# Tuning a nanobody against a bacterial sorting-domain protein

The target is a secretion system C-terminal sorting domain-containing protein from Flavobacteriales, and the binder is a 121-residue nanobody (VHH).

Target sequence: MRNIIFFIFYIFIGITQLSAQTGTRHNPMSLQNEEKVVLISPNPATNQITVNASKVSTKVNSIAIYSIIGNEVLNIRPESNTVVMNVANLKKGKYIVKTFFSNGNSEVTTLIKN

Starting nanobody: EVQLVESGGGLVQPGGSLRLSCAASGRTSNVFEMGWFRQAPGKGRELVASISWGYGSTYYPDSVEGRFTISRDNAKRMVYLQMNSLRAEDTAVYYCAAIAGYSGGHIKHYWGQGTQVTVSS

All structures and outcomes here are computed rather than measured, with each swap judged by how a structure prediction rates the interface. Residues are numbered sequentially along each chain, without an antibody numbering scheme.

## The site

The target presents a sheet and its neighbouring loops. Its Ile68 and Ile69 form a hydrophobic loop patch, while Tyr66, Ile96, Val108, Thr110 and Ile112 offer packing surfaces on the strands. Lys92, Lys94 and Lys98 add positive charge.

The starting nanobody meets the loop isoleucines with framework residues Phe37, Leu47 and Trp111, and with Ile99 and His109 of CDR3, its third binding loop. Its Phe32, Tyr59 and Ile107 lie against the strands. Among the target's lysines, Lys92 pairs with binder Asp62, Lys94 with Glu33 and Ser50, and Lys98 with the CDR3 backbone.

Each trial is compared with the working design, the best one so far.

## Trial 1: His106Gly

This CDR3 swap is predicted to stabilize the complex greatly. The binder's His106 only grazes target Lys98, whereas Gly106 makes a backbone hydrogen bond to it in a shifted pose. Glycine has no side chain to fit and allows unusual backbone angles, which probably lets the loop settle closer to the lysine. Gly106 enters the working design.

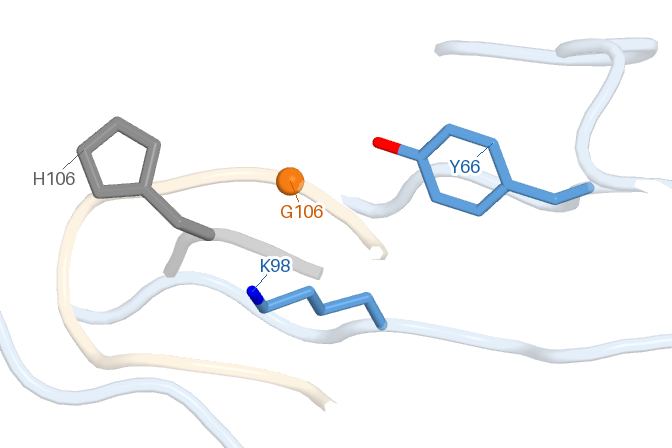
His106Gly near target Tyr66 and Lys98, with the old binder laid onto the new pose (old side chain gray, new residue orange, target residues blue). Only one of the repeated predictions is pictured each time, with dashes for its possible hydrogen bonds; the text counts only contacts that most of the models share.

## Trial 2: Glu33Arg

Reversing this CDR1 charge ranks far worse. The binder's Glu33 forms a salt bridge with target Lys94, and with arginine there the nanobody cannot be placed reliably. The likely cause is that an attractive pair gives way to two neighbouring positive charges. Glu33 stays.

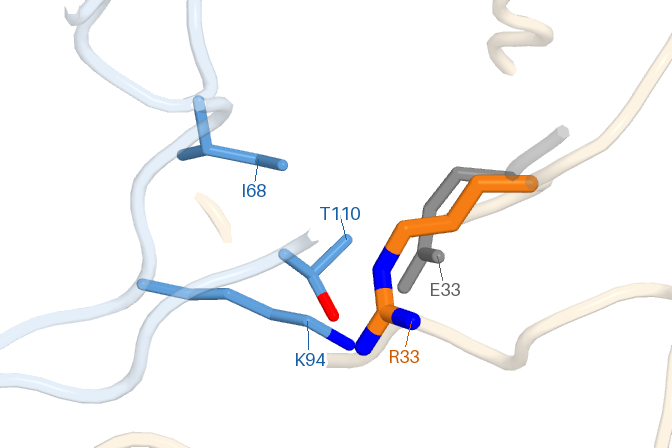
Glu33Arg laid onto the earlier pose, beside target Ile68, Lys94 and Thr110.

## Trial 3: Val31Leu + Tyr59Glu + Ser103Ala

Together these swaps are predicted to destabilize the complex severely, and none is kept. In the working design, Val31 of CDR1 has no stable contact, and Ser103 of CDR3 only brushes target Gly104 and Ser106. Tyr59 of CDR2, however, rests on target Gly93, Lys94 and Ile112.

The variant has no dependable pose to inspect. Replacing a broad aromatic ring with a carboxylate is the most plausible problem, even with a lysine nearby, but the trial does not separate the three swaps.

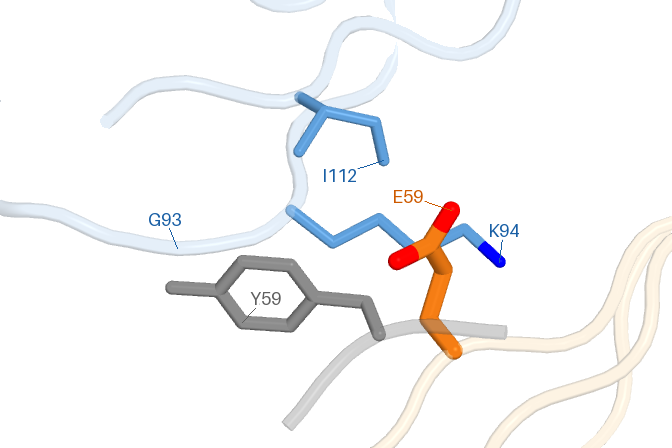
Tyr59Glu with target Gly93, Lys94 and Ile112.

## Trial 4: His109Val

Valine at this CDR3 position ranks worse. The binder's His109 both touches target Ile69 and hydrogen-bonds to the backbone of Ile68. Valine keeps the packing, but its side chain cannot make the bond.

The pose also moves. Binder Gly106 gains a backbone hydrogen bond to target Tyr66, and Ile107 reaches target Gly70, while binder Arg45 leaves Ile69 and Gly105 loses its bond to Lys98. The missing polar group may explain the decline, though the rearrangement could contribute. His109 is retained.

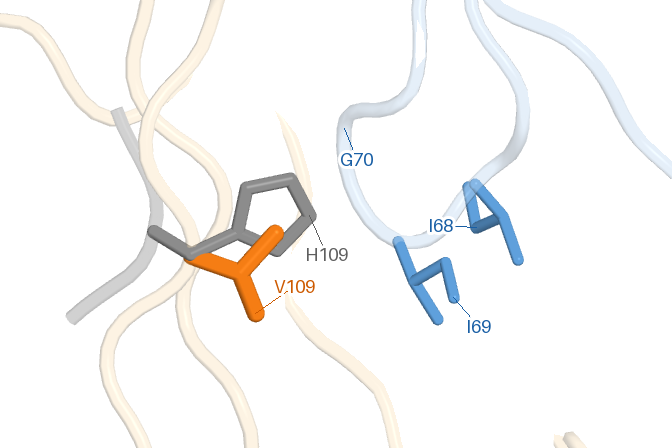
His109Val beside target Ile68, Ile69 and Gly70.

## Trial 5: Ser29Arg + Phe32Thr + Ile99Leu

This combination ranks far worse and is dropped. Beforehand, in CDR1, Ser29 makes a backbone hydrogen bond to target Gln32, and Phe32 covers target Ile96 and Val108. Ile99 of CDR3 leans on target Ile68. Afterwards, the prediction finds no convincing arrangement. Threonine offers much less hydrophobic surface than phenylalanine, and leucine branches differently from isoleucine, so poorer packing is a reasonable guess, although no single swap can be blamed.

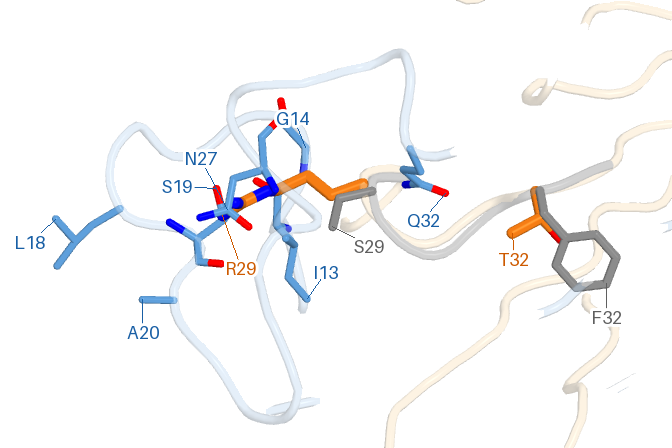
Phe32Thr and Ser29Arg laid onto the earlier pose, with target residues including Leu18, Asn27 and Gln32.

## Trial 6: Phe32Tyr

Adding one hydroxyl is predicted to destabilize the complex sharply. Where the binder's Phe32 contacts target Ile96 and Val108, Tyr32 keeps only Val108. The pose shifts, framework residues Phe37 and Arg45 lose target Ile69, and binder Gly105 loses its bond to Lys98. The hydrophobic site seems to have little room for a polar ring tip, and accommodating one may displace the whole nanobody. Phe32 stays.

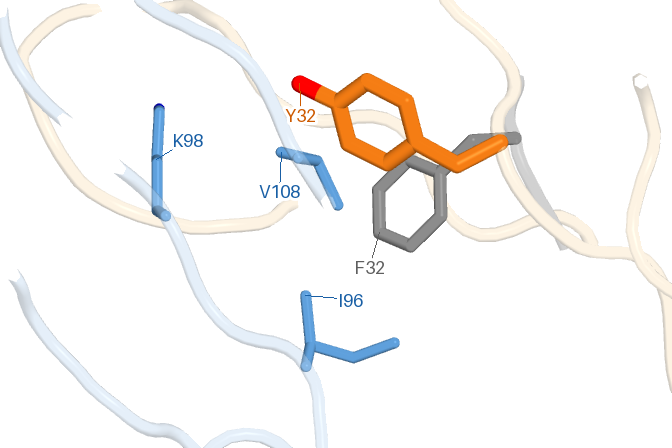
Phe32Tyr with target Ile96, Lys98 and Val108.

## Trial 7: Phe32Leu

Leucine at the same position also ranks far worse and is set aside. With the ring over target Ile96 and Val108 gone, the nanobody's placement becomes uncertain. Hydrophobicity alone is apparently insufficient: leucine is smaller and lacks a flat face, while tyrosine is longer and more polar. Both results suggest a close fit to phenylalanine.

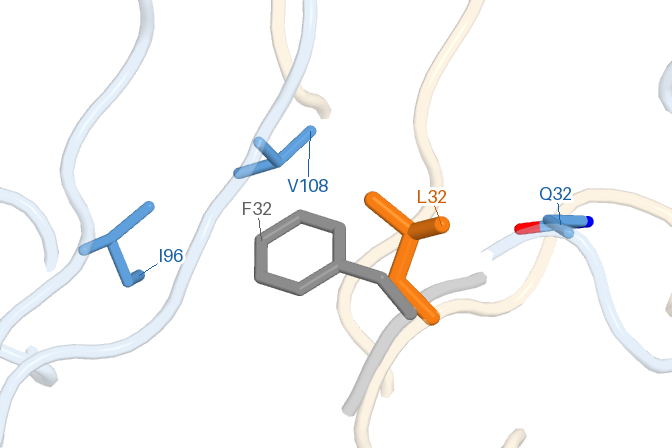
Phe32Leu laid onto the earlier pose, near target Gln32, Ile96 and Val108.

## Trial 8: Ser50Phe

A large destabilization is predicted for this CDR2 swap. The binder's Ser50 hydrogen-bonds to target Lys94, the lysine that Glu33 also holds, and the variant yields no trustworthy pose. Phenylalanine removes the hydroxyl and probably crowds this polar cluster. The working design keeps serine.

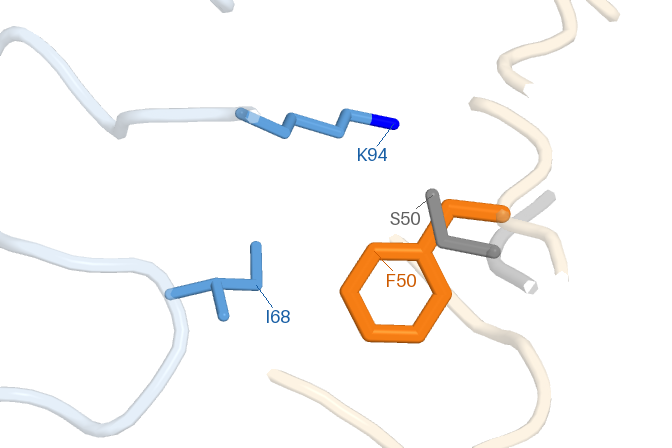
Ser50Phe beside target Ile68 and Lys94.

## Trial 9: Tyr102Pro

Proline in this part of CDR3 ranks better. Binder residue 102 makes a backbone hydrogen bond to target Lys98 both before and after, so the visible differences lie elsewhere. As the pose shifts, binder Gly104 takes over from Gly105 in bonding to Lys98, and Gly106 gains a backbone bond to target Tyr66.

Proline restricts the backbone while keeping a carbonyl that can accept a hydrogen bond. It may therefore favor a loop shape that suits the lysine. Pro102 joins Gly106 in the working design.

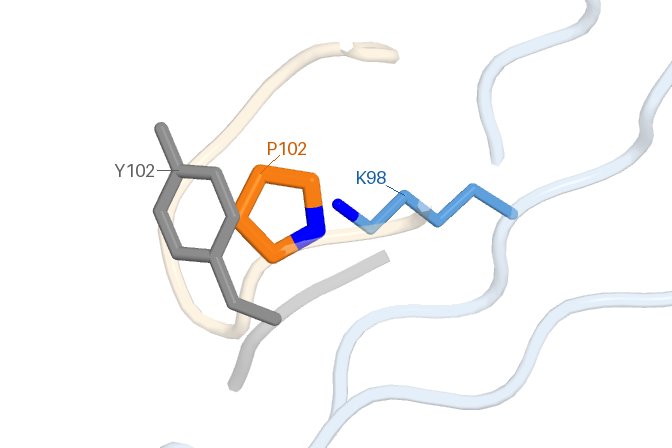
Tyr102Pro and target Lys98, with the old binder laid onto the new pose.

## Trial 10: Ser29Phe + Gly101Asn + Ser103Arg

The three swaps are predicted to stabilize the complex, and all are carried forward. In CDR3, Gly101 only skims target Lys98 and Val108, whereas Asn101 hydrogen-bonds to target Lys98 and Ser106 and sits against Val108. Its amide can both donate and accept hydrogen bonds, which suits these neighbours.

Binder position 29, by now without a stable contact, gains a light touch on target Gln32. Position 103 loses its faint contact with target Gly104 and Ser106. The contacts make Asn101 the likeliest contributor, but it is not tested alone.

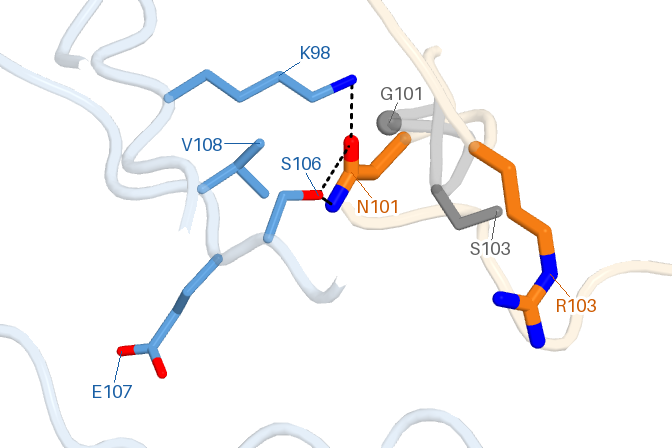
Gly101Asn and Ser103Arg with target Lys98, Ser106, Glu107 and Val108.

## Trial 11: Thr28Ile

The ranking is essentially unchanged by this CDR1 swap. The binder's Thr28 has no lasting contact, and isoleucine just reaches target Met29. So marginal a touch probably buries too little surface to matter, and Thr28 remains.

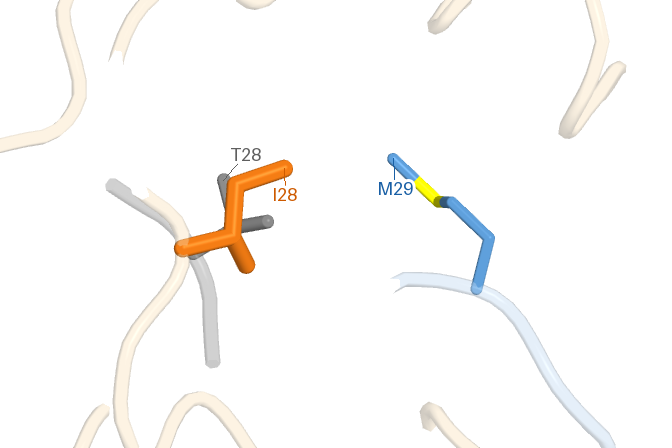
Thr28Ile near target Met29.

## Trial 12: Phe32Tyr + Gly106Ser + Ile107Thr

This set ranks far worse and is discarded. In the working design, Phe32 covers target Ile96, Val108 and Thr110, the Gly106 backbone bonds to target Tyr66 and Lys98, and Ile107 lies against Tyr66 and Ile96. The variant has no reliably modelled pose.

Phe32Tyr is very costly alone in trial 6 and could be enough here. Serine may also hinder the loop, and threonine may weaken its packing, but their shares are unknown.

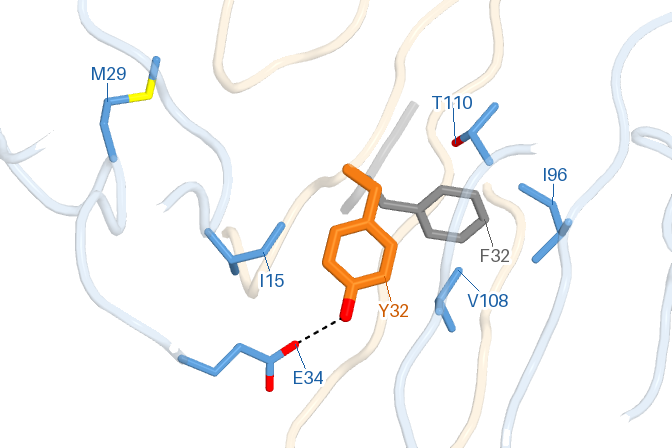
Phe32Tyr among target residues including Ile96, Val108 and Thr110.

## Trial 13: Ile99His

Histidine here is predicted to destabilize the complex strongly. Both the old and new CDR3 residues contact target Ile68, but binder Phe32 loses target Thr110, and Trp111 loses Ile69. These modest changes only partly explain so large a drop. A polar ring may be costly to bury beside an isoleucine and may disturb the surrounding packing. Ile99 stays.

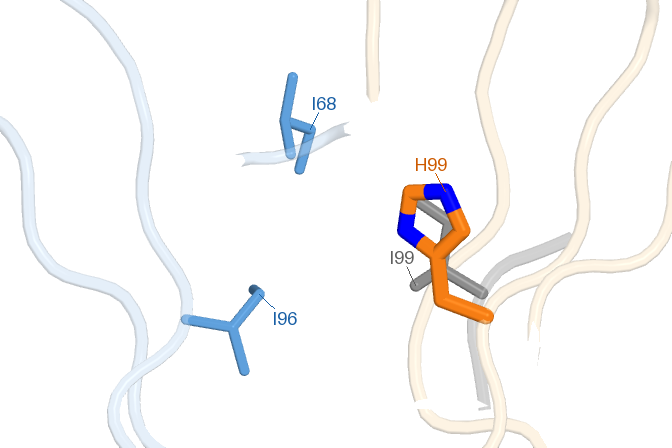
Ile99His with target Ile68 and Ile96.

## Trial 14: Thr28Phe

This variant ranks about level with the working design and is not adopted. Neither threonine nor phenylalanine at binder position 28 holds a contact with the target, although binder Asn101 gains some packing against Lys98. Together with trial 11, this suggests a position at the margin of the interface.

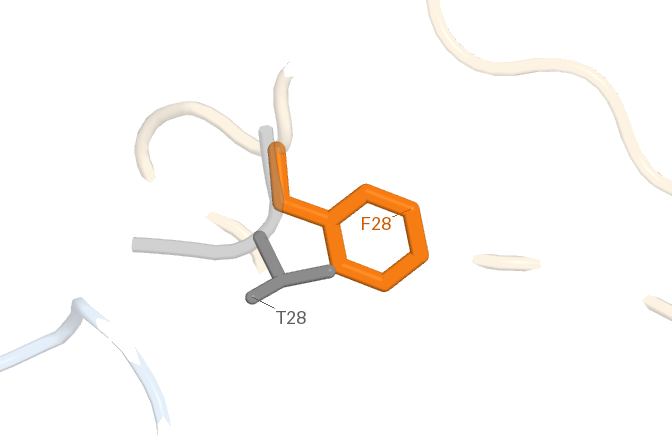
Thr28Phe, with no target residue close enough to be drawn.

## Trial 15: His109Tyr

Tyrosine leaves the predicted stability much as it is. Binder residue 109 keeps its hydrogen bond to the backbone of target Ile68, adds one to that of Gly70, and extends its packing from Ile69 to all three loop residues. Meanwhile, binder Ile99 loses Ile68, so gains and losses may cancel. Unlike valine, both histidine and tyrosine can hydrogen-bond to this loop, which fits their better showing. His109 remains.

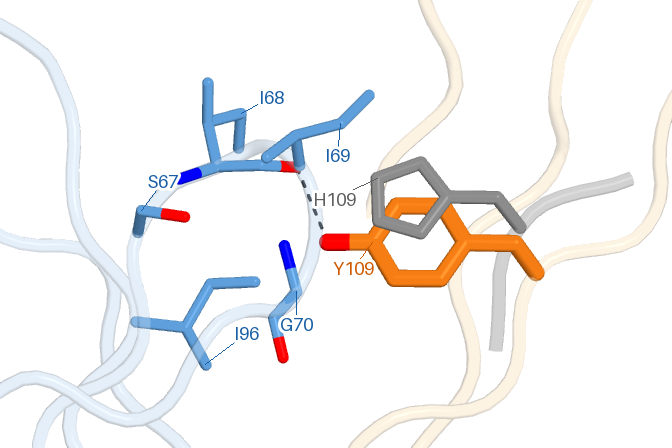
His109Tyr beside target Ser67, Ile68, Ile69, Gly70 and Ile96.

## Trial 16: Gly54Trp

This CDR2 swap makes no appreciable difference to the ranking. The binder's Gly54 has no regular partner, while tryptophan rests against target Gln32. That polar residue lies in a helix outside the main sheet site, where extra packing may be worth little. The swap is not kept.

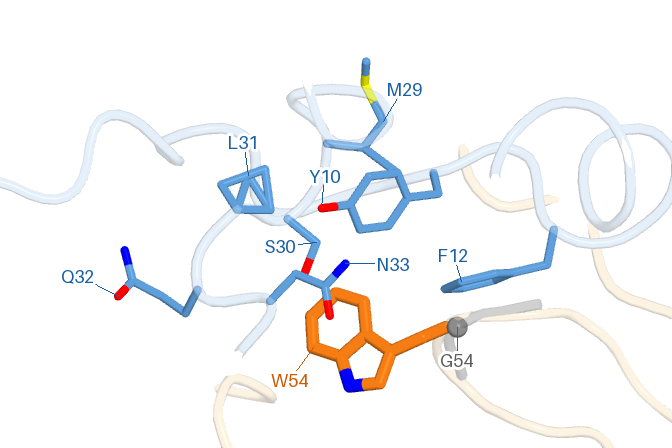
Gly54Trp near target residues including Met29, Leu31 and Gln32, with the old binder laid onto the new pose.

## The final design

The best design is that of trial 10, carrying Ser29Phe + Gly101Asn + Tyr102Pro + Ser103Arg + His106Gly. It ranks far better than the start, and its interface is predicted with confidence.

Final sequence: EVQLVESGGGLVQPGGSLRLSCAASGRTFNVFEMGWFRQAPGKGRELVASISWGYGSTYYPDSVEGRFTISRDNAKRMVYLQMNSLRAEDTAVYYCAAIANPRGGGIKHYWGQGTQVTVSS

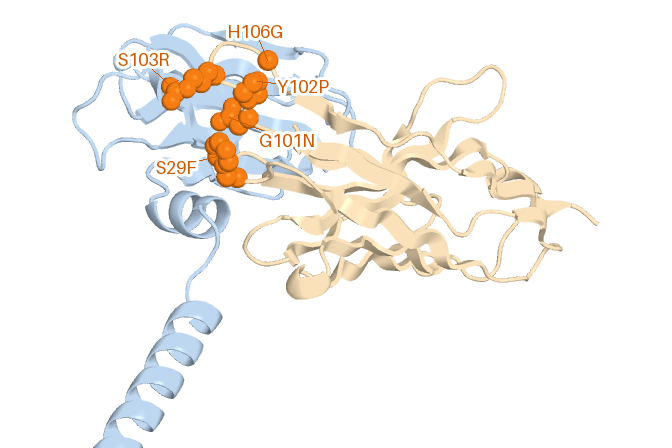
The whole final complex, with the target pale blue, the binder pale orange and side chains that differ from the start as orange spheres.

## What this target wants from a binder

The predictions favor closely fitted hydrophobic side chains at the centre: binder Phe32 over target Ile96, Val108 and Thr110, and Ile99 against Ile68. Tyrosine or leucine at 32 and histidine at 99 are strongly disfavored. Binder Tyr59 and Ile107 extend the packing and seem worth keeping, though they are changed only in combinations. Framework residues Phe37, Arg45, Leu47 and Trp111, all untested, cover the target's loop isoleucines. Beside that loop, binder position 109 does better with a hydrogen-bonding ring, histidine or tyrosine, than with valine.

The target's lysines call for polar partners. At Lys94, the predictions favor acidic Glu33 and small, polar Ser50, so avoid positive charge at the first and bulk at the second. Binder Asp62 pairs with Lys92. Around Lys98, they favor a CDR3 that offers its backbone, with glycine at 106 and proline at 102, probably helped by an amide at 101. Shaping this loop brings the clearest predicted gains, whereas larger hydrophobic residues at peripheral binder positions 28 and 54 add little.